# Nanobody mutations at a polyketide cyclase interface

The target is the protein annotated as "Polyketide cyclase / dehydrase and lipid transport".

Target sequence: MKKISISFELPTVSMPHKIWPYFTDFSLRKLWETDLEEFTITGEMKSGVNGLFKLENMPAMKVVLSTVLINRELTERFDIPDIGALFFSHQIIEYSDNKYAIKAVIELEPTVELSNKVCYDFLKNISNDIIDKAFLLKELVEK

Starting nanobody, numbered sequentially along the chain: EVQLVESGGGLVQAGGSLRLSCVASGITINDGFMAWYRQPPGNERDWVATIFMKATLYADSVKGRFTVSRDNAKNTLYLQMNSLEPEDTATYYCWDDAEDIWGQGTLVTVSS

In silico complex, binder last:
């Protein structure tokens, strides 16, 4: 099964424990994901929990938090009927010497035959504000 | 009542073009997942194209010839079909993921 992704990283001086609440706490997440209207989960914040995710001009969508690694990674899985799954991953990367980065990954895992170019074009078209949101997040966590 | 109504089907010669429309009522379409499917005579329903936000995906059999688009102000999903082939003959259905509803379909017949 093929997986196709795009990603963007932005270096930061902020510590993982300061960044992490901005992924998981609705009121903090809305400060950088400004079109967010709902992000609720149906249980404890751990890998596999189900939830609802709603952006402006979108229906509420079922989400599974497929990976919850505290201070490291929050990955949100959205199923696309008959096509596959779409993942939005928010990651905190640690390099050597207390250097960090905020990384966003968008990944398509199709269950139908799609060319690489089709998959990358799709991902590009759903990620056009990823950079702007990352810079907002960096600004918030470095205050 | 929530409905999707397709229109624009008909008889066209091979190489021709048609534009299908899917008008939603009872709901406001948005940037969520919507799709076109088709059912050739005597066969199972096949996926044709999907739209999500501004992003589109196409089955290999129609890529480069068909274009899905959405006009939220008109509450309408479109399928532009160019370079039609007899193998494109089918009833075409639109589908909305959020409500999990289908239209009644519009018949496209492509003659050689």
């Amino acid at each position: 099964m093929k997986k196709i992704s795009i990603s963007f990283e932005l270096p930061t001086v902020s510590m993982p424990h300061k960044i992490w609440p901005y992924f998981t706490d609705f009121s903090l997440r809305k400060l950088w994901e400004t079109d967010l209207e709902e992000f609720t989960i149906t249980g404890e914040m751990k890998s596999g929990v189900n939830g609802l995710f709603k952006l402006e001009n979108m229906p509420a969508m079922k989400v599974v938090l497929s990976t919850v690694l505290i201070n490291r990674e929050l990955t949100e899985r959205f199923d696309i009927p008959d096509i596959g799954a779409l993942f939005f991953s928010h990651q905190i990367i640690e390099y050597s010497d207390n250097k960090y980065a905020i990384k966003a990954v968008i990944e398509l895992e199709p269950t139908v035959e799609l060319s690489n170019k089709v998959c990358y074009d799709f991902l590009k078209n759903i990620s056009n504000d990823i950079i702007d949101k990352a810079f907002l997040l960096k600004e918030l966590v470095e205050k | 009542e929530v409905q999707l109504v397709e229109s624009g089907g008909g008889l066209v010669q091979a190489g021709g073009s048609l534009r299908l429309s899917c008008v939603a009522s009872g709901i406001t379409i948005n940037d969520g997942f919507m799709a076109w499917y088709r059912q050739p005579p005597g066969n199972e329903r096949d996926w044709v194209a999907t739209i999500f936000m501004k992003a589109t995906l196409y089955a290999d059999s129609v890529k480069g010839r068909f274009t899905v688009s959405r006009d939220n102000a008109k509450n309408t999903l479109y399928l532009q079909m160019n370079s039609l082939e007899p193998e494109d003959t089918a009833t075409y259905y639109c589908w909305d993921d959020a409500e999990d509803i289908w239209g009644q379909g519009t018949l496209v017949t492509v003659s050689s």

All structures and effects on binding are computational judgments of a predicted interface, and none is measured.

## CDR3 and CDR1 against the target's loops

Trial 1 is D to E at position 97, in CDR3, where the aspartate rests against target P81. For the binder in complex with the target, this is predicted to be an affinity-neutral change. E97 only grazes P81, which suggests that close contact here matters little. The starting design remains the parent, meaning the best design so far and the basis of the next trial.

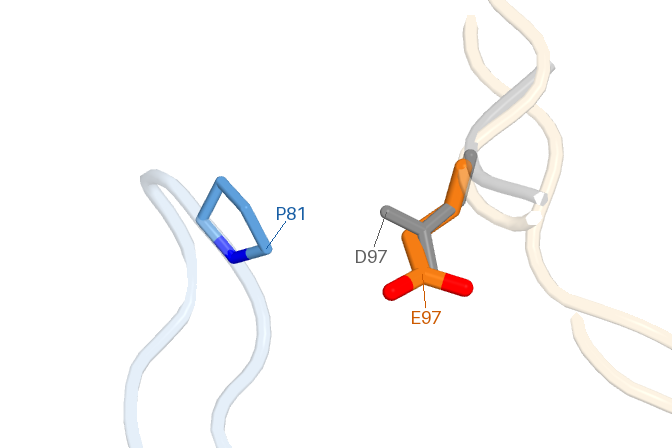
D to E at position 97 beside target P81, with the old side chain in gray, the new one in orange and the target in blue. Here and below, any dashes link polar atoms that lie close in one sampled model; the description keeps to bonds found in a majority of the models.

Trial 2 turns to G to S at position 32, a CDR1 glycine that brushes target M58 and P59. The mutation hurts predicted binding. S32 settles against P59, but binder N30 loses contact with M58 and P59, and binder D31 loses its backbone hydrogen bond to target N57. Adding a side chain probably shifts the loop at its neighbours' expense. The parent keeps G32.

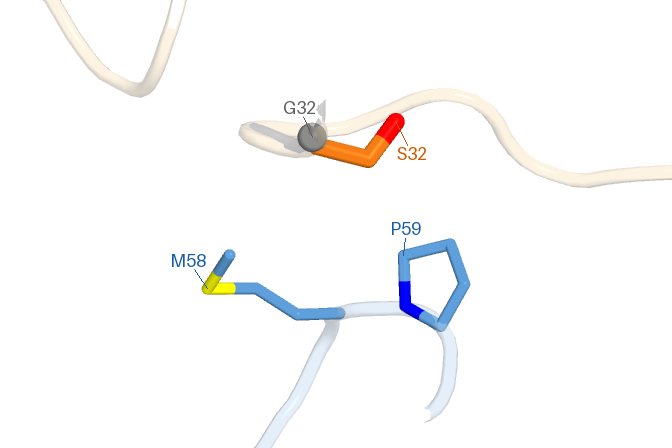
G to S at position 32, with target M58 and P59.

Trial 3 is A to G at position 98, in CDR3, where the alanine lies against target P59. This likely makes the nanobody a tighter binder than the parent. G98 hardly reaches P59, and binder N30 also comes away from it, while binder D31 gains another hydrogen bond to target N57. Glycine may let the loops settle differently, though the contacts do not establish the cause. G98 is carried forward.

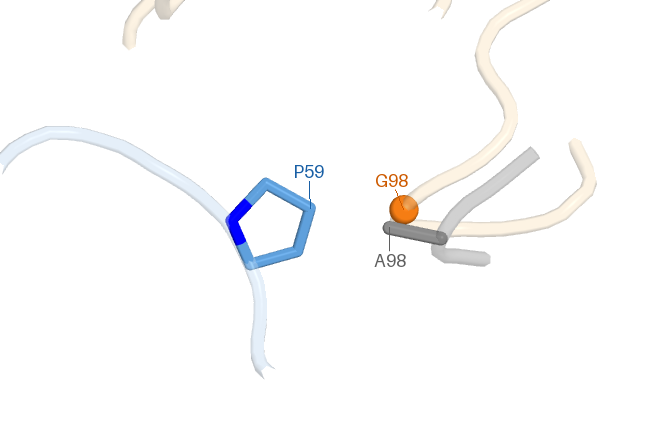
A to G at position 98, with target P59.

## CDR2 at the target's helix, CDR1 at its loop

Trial 4 is L to F at position 57, in CDR2, where the leucine meets F122 on a target helix. In the modelled complex, this is a strongly affinity-reducing change. F57 keeps F122 and also reaches target I83, L114 and V118. However, binder W47 trades target L114 for D82, binder M53 leaves target M58, and binder D31 loses its extra hydrogen bond. The ring probably crowds a hydrophobic patch that was already well filled, so its added contacts come at a cost. L57 stays.

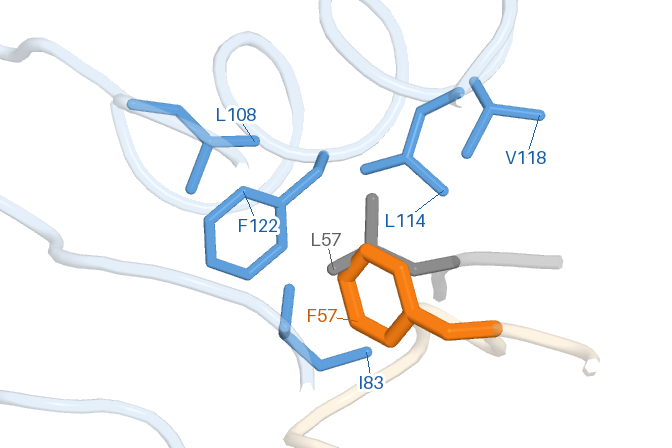
L to F at position 57, among target I83, L108, L114, V118 and F122.

Trial 5 concerns D to G at position 31. This CDR1 aspartate lies against target M58 and hydrogen-bonds to target N57, including backbone to backbone. The mutation is computed to hurt binding. G31 loses those bonds and only skims M58, and binder K63 loses its hydrogen bond to target S115. New contacts from binder N30 to the backbone of N57 and from binder F52 to target L86 apparently cannot compensate. Glycine may leave this stretch too flexible, and D31 is retained.

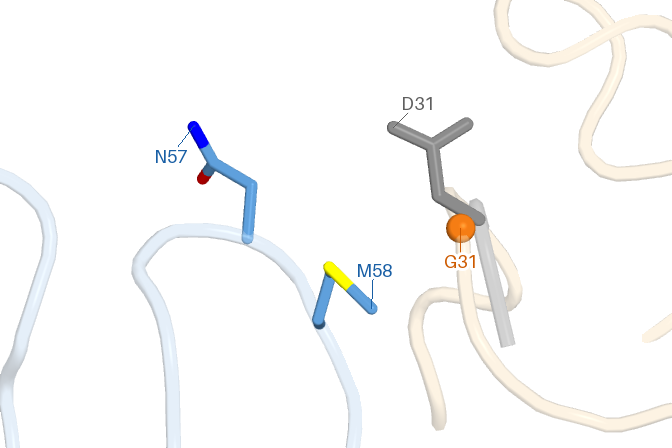
D to G at position 31, with target N57 and M58.

Trial 6 is Y to P at position 58, a CDR2 tyrosine in faint contact with target L114 and V118. The expected result is a tighter binder than the parent. P58 sits against V118. Its compact ring may fit the helix surface better, and its restricted backbone may steady the neighbouring binder L57. P58 joins the parent.

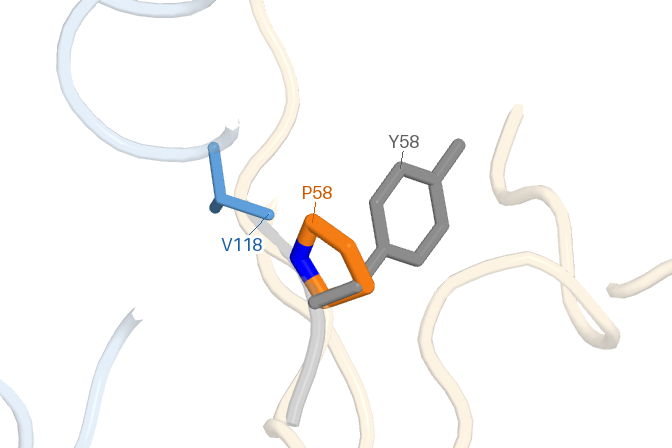
Y to P at position 58, with target V118.

Trial 7 is N to D at position 30, in CDR1, where the asparagine contacts target N57 and M58. The variant is predicted to be affinity-neutral. D30 keeps both contacts, and binder F52 picks up target M61. The two side chains have similar shapes, and the added charge seems unimportant here. The parent keeps N30.

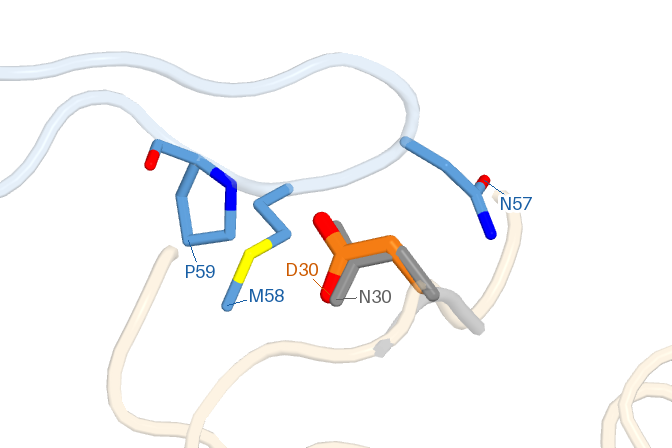
N to D at position 30, with target N57, M58 and P59.

## The CDR2 turn beside target F122

Trial 8 takes up A to G at position 55, where the alanine leans on target F122. The mutation helps predicted binding. G55 only brushes target F122, N125 and I126, while binder F52 gains contact with target M61 and L86. Removing the methyl group may let the turn relax and seat F52 more deeply among these hydrophobic residues. G55 is carried forward.

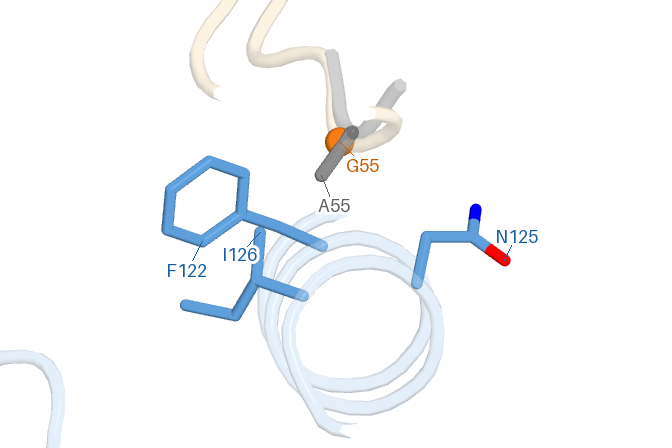
A to G at position 55, with target F122, N125 and I126.

Trial 9 is G to S at position 55, replacing the glycine that lies lightly along that helix. This likely makes a looser binder than the parent. S55 hydrogen-bonds to the backbone of target F122 and presses on F122 and I126, but binder M53 loses I126 and binder D60 loses target E113. Since both alanine and serine trail glycine, even a small side chain seems to hinder the fit of other residues. G55 stays.

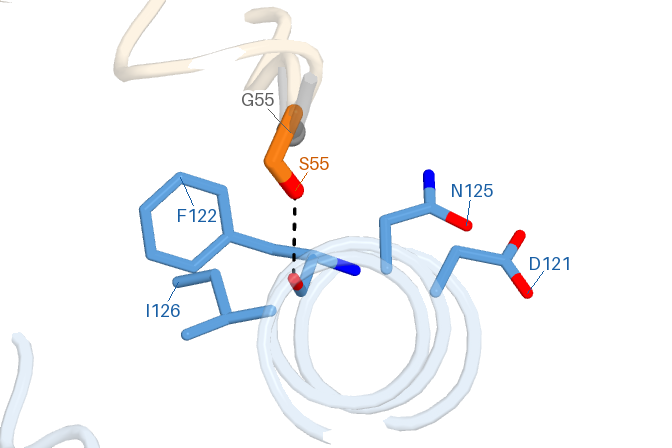
G to S at position 55, with target D121, F122, N125 and I126.

## CDR3 beside target P81

Trial 10 is D to A at position 97, where the parent's aspartate now only grazes target P81. For the complex, the computed change is affinity-neutral. A97 has no consistent contact with the target, so the carboxylate appears dispensable. The parent is unchanged.

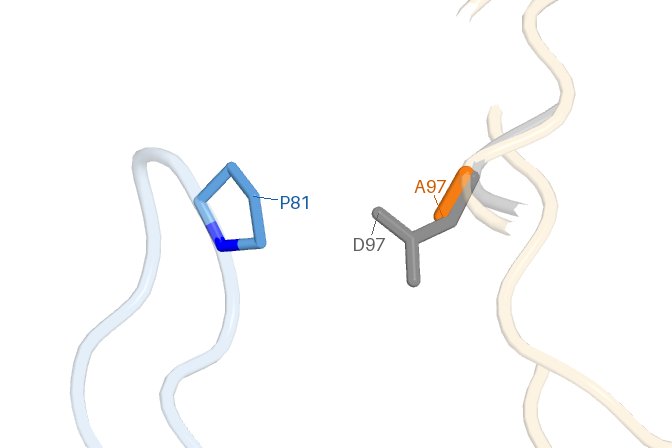
D to A at position 97, with target P81.

Trial 11 looks at D to G at position 97, starting from the same light contact with target P81. Predicted binding is essentially unchanged. G97 likewise finds no lasting partner. With glutamate, alanine and glycine all tolerated, this position probably lies at the margin of the interface. D97 remains.

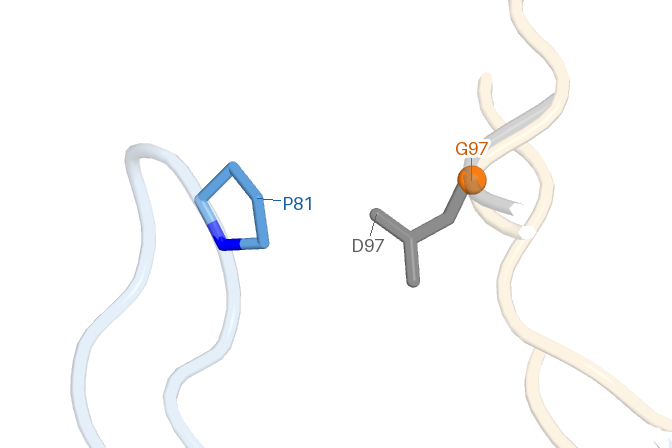
D to G at position 97, with target P81.

## The hydrophobic patch and the target's N57 to P59 loop

Trial 12 is L to R at position 57, replacing the CDR2 leucine that rests on target F122. This likely makes a far looser binder than the parent. The complex cannot be modelled with confidence, so there are no new contacts to interpret. A long, charged side chain is plausibly costly to bury on such a nonpolar surface. L57 is kept.

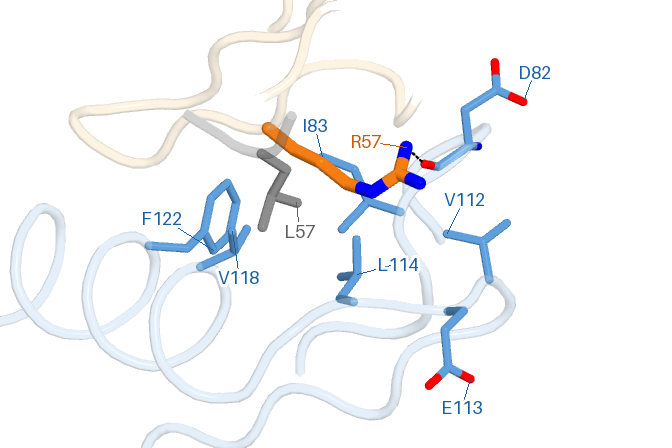
L to R at position 57, with target residues including I83, L114, V118 and F122.

Trial 13 is D to E at position 31, where the aspartate touches target M58 and shares a backbone hydrogen bond with target N57. In the modelled complex, this is an affinity-neutral change. E31 preserves both interactions. Taken with the glycine result, this suggests that holding the backbone in place and covering M58 matter more than exact side-chain length. The parent keeps D31.

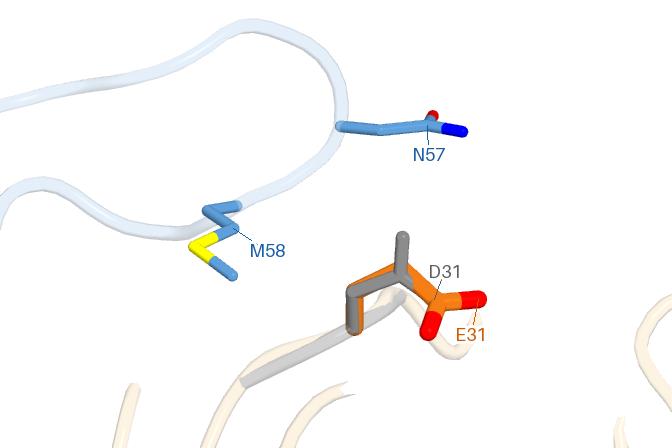
D to E at position 31, with target N57 and M58.

Trial 14 considers L to W at position 57, again replacing the leucine against target F122. The mutation is predicted to hurt binding severely. No reliable bound arrangement emerges, so contacts cannot explain the result, but the indole is probably too bulky. Phenylalanine, arginine and tryptophan are all larger than leucine and all fare far worse, which points to limited room. L57 stays.

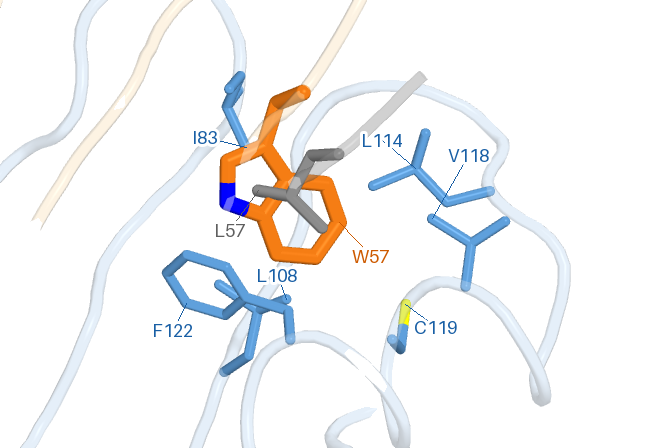
L to W at position 57, with target residues including I83, L114, V118 and F122.

Trial 15 is N to H at position 30, where the CDR1 asparagine lies against target N57 and M58. The nanobody is likely neither tighter nor looser than the parent. H30 contacts target P59 instead, apparently an even exchange along the same loop. N30 is retained.

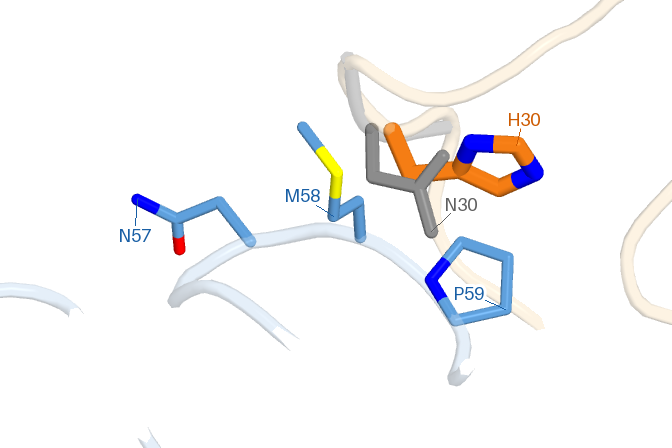
N to H at position 30, with target N57, M58 and P59.

Trial 16 is G to S at position 98, the CDR3 glycine that skims target P59. The variant is computed to be affinity-neutral. Both S98 and binder N30 now rest on P59. The same contacts are present with alanine, which trails glycine, so they do not explain why serine is tolerated. The parent keeps G98.

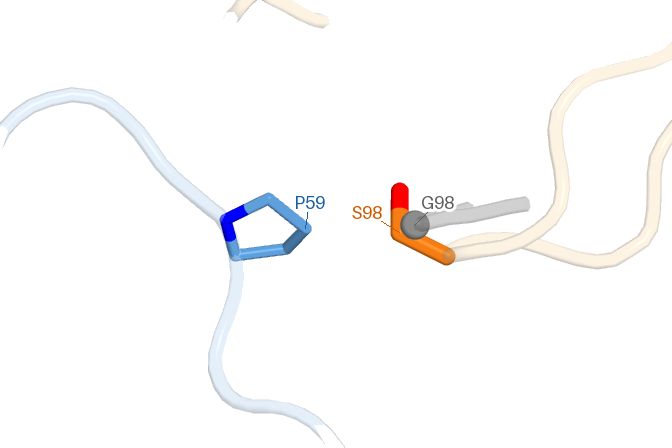
G to S at position 98, with target P59.

## What the target wants from a binder

The best design combines A to G at position 55, Y to P at position 58 and A to G at position 98. It is predicted to bind far better than the starting nanobody, and its interface is modelled with confidence.

Final sequence: EVQLVESGGGLVQAGGSLRLSCVASGITINDGFMAWYRQPPGNERDWVATIFMKGTLPADSVKGRFTVSRDNAKNTLYLQMNSLEPEDTATYYCWDDGEDIWGQGTLVTVSS

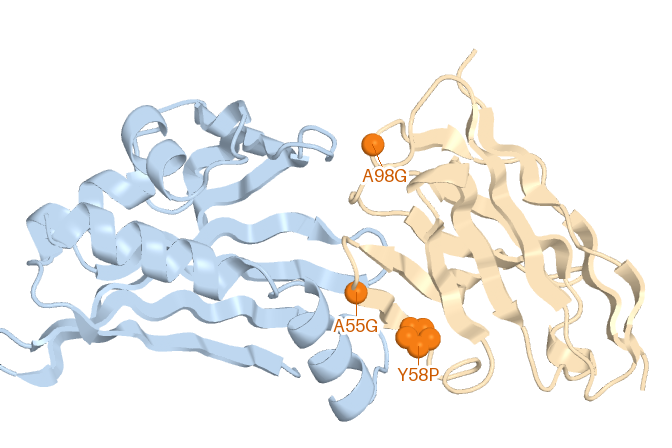
The whole final complex, with the target in pale blue, the binder in pale orange and the side chains that differ from the start as orange spheres.

The predictions favor a closely fitted hydrophobic centre. Binder F52 covers target M58, M61, L86 and F122, while binder M53 meets target M58 and I126. Binder F33 lies on target M61 and I80, binder W47 on target I83, V112 and L114, and binder W95 on target P81. Binder Y37 and K63 add hydrogen bonds to target D82 and S115, respectively. These binder positions are untested, so their roles rest on the modelled structure alone.

Among the tested positions, the predictions favor leucine at 57 against target F122, proline at 58 against target V118, and glycine at 32 and 55. Position 98 takes glycine or serine. Position 31 suits aspartate or glutamate, either of which keeps the backbone hydrogen bond to target N57. Positions 30 and 97 tolerate every replacement tried, with no predicted gain.

Above all, the predictions disfavor larger residues at binder position 57, whether aromatic or charged. They also disfavor glycine at 31, serine at 32 or 55, and alanine at 55 or 98. Against this target, a new contact appears to be a poor trade when it displaces residues that already fit.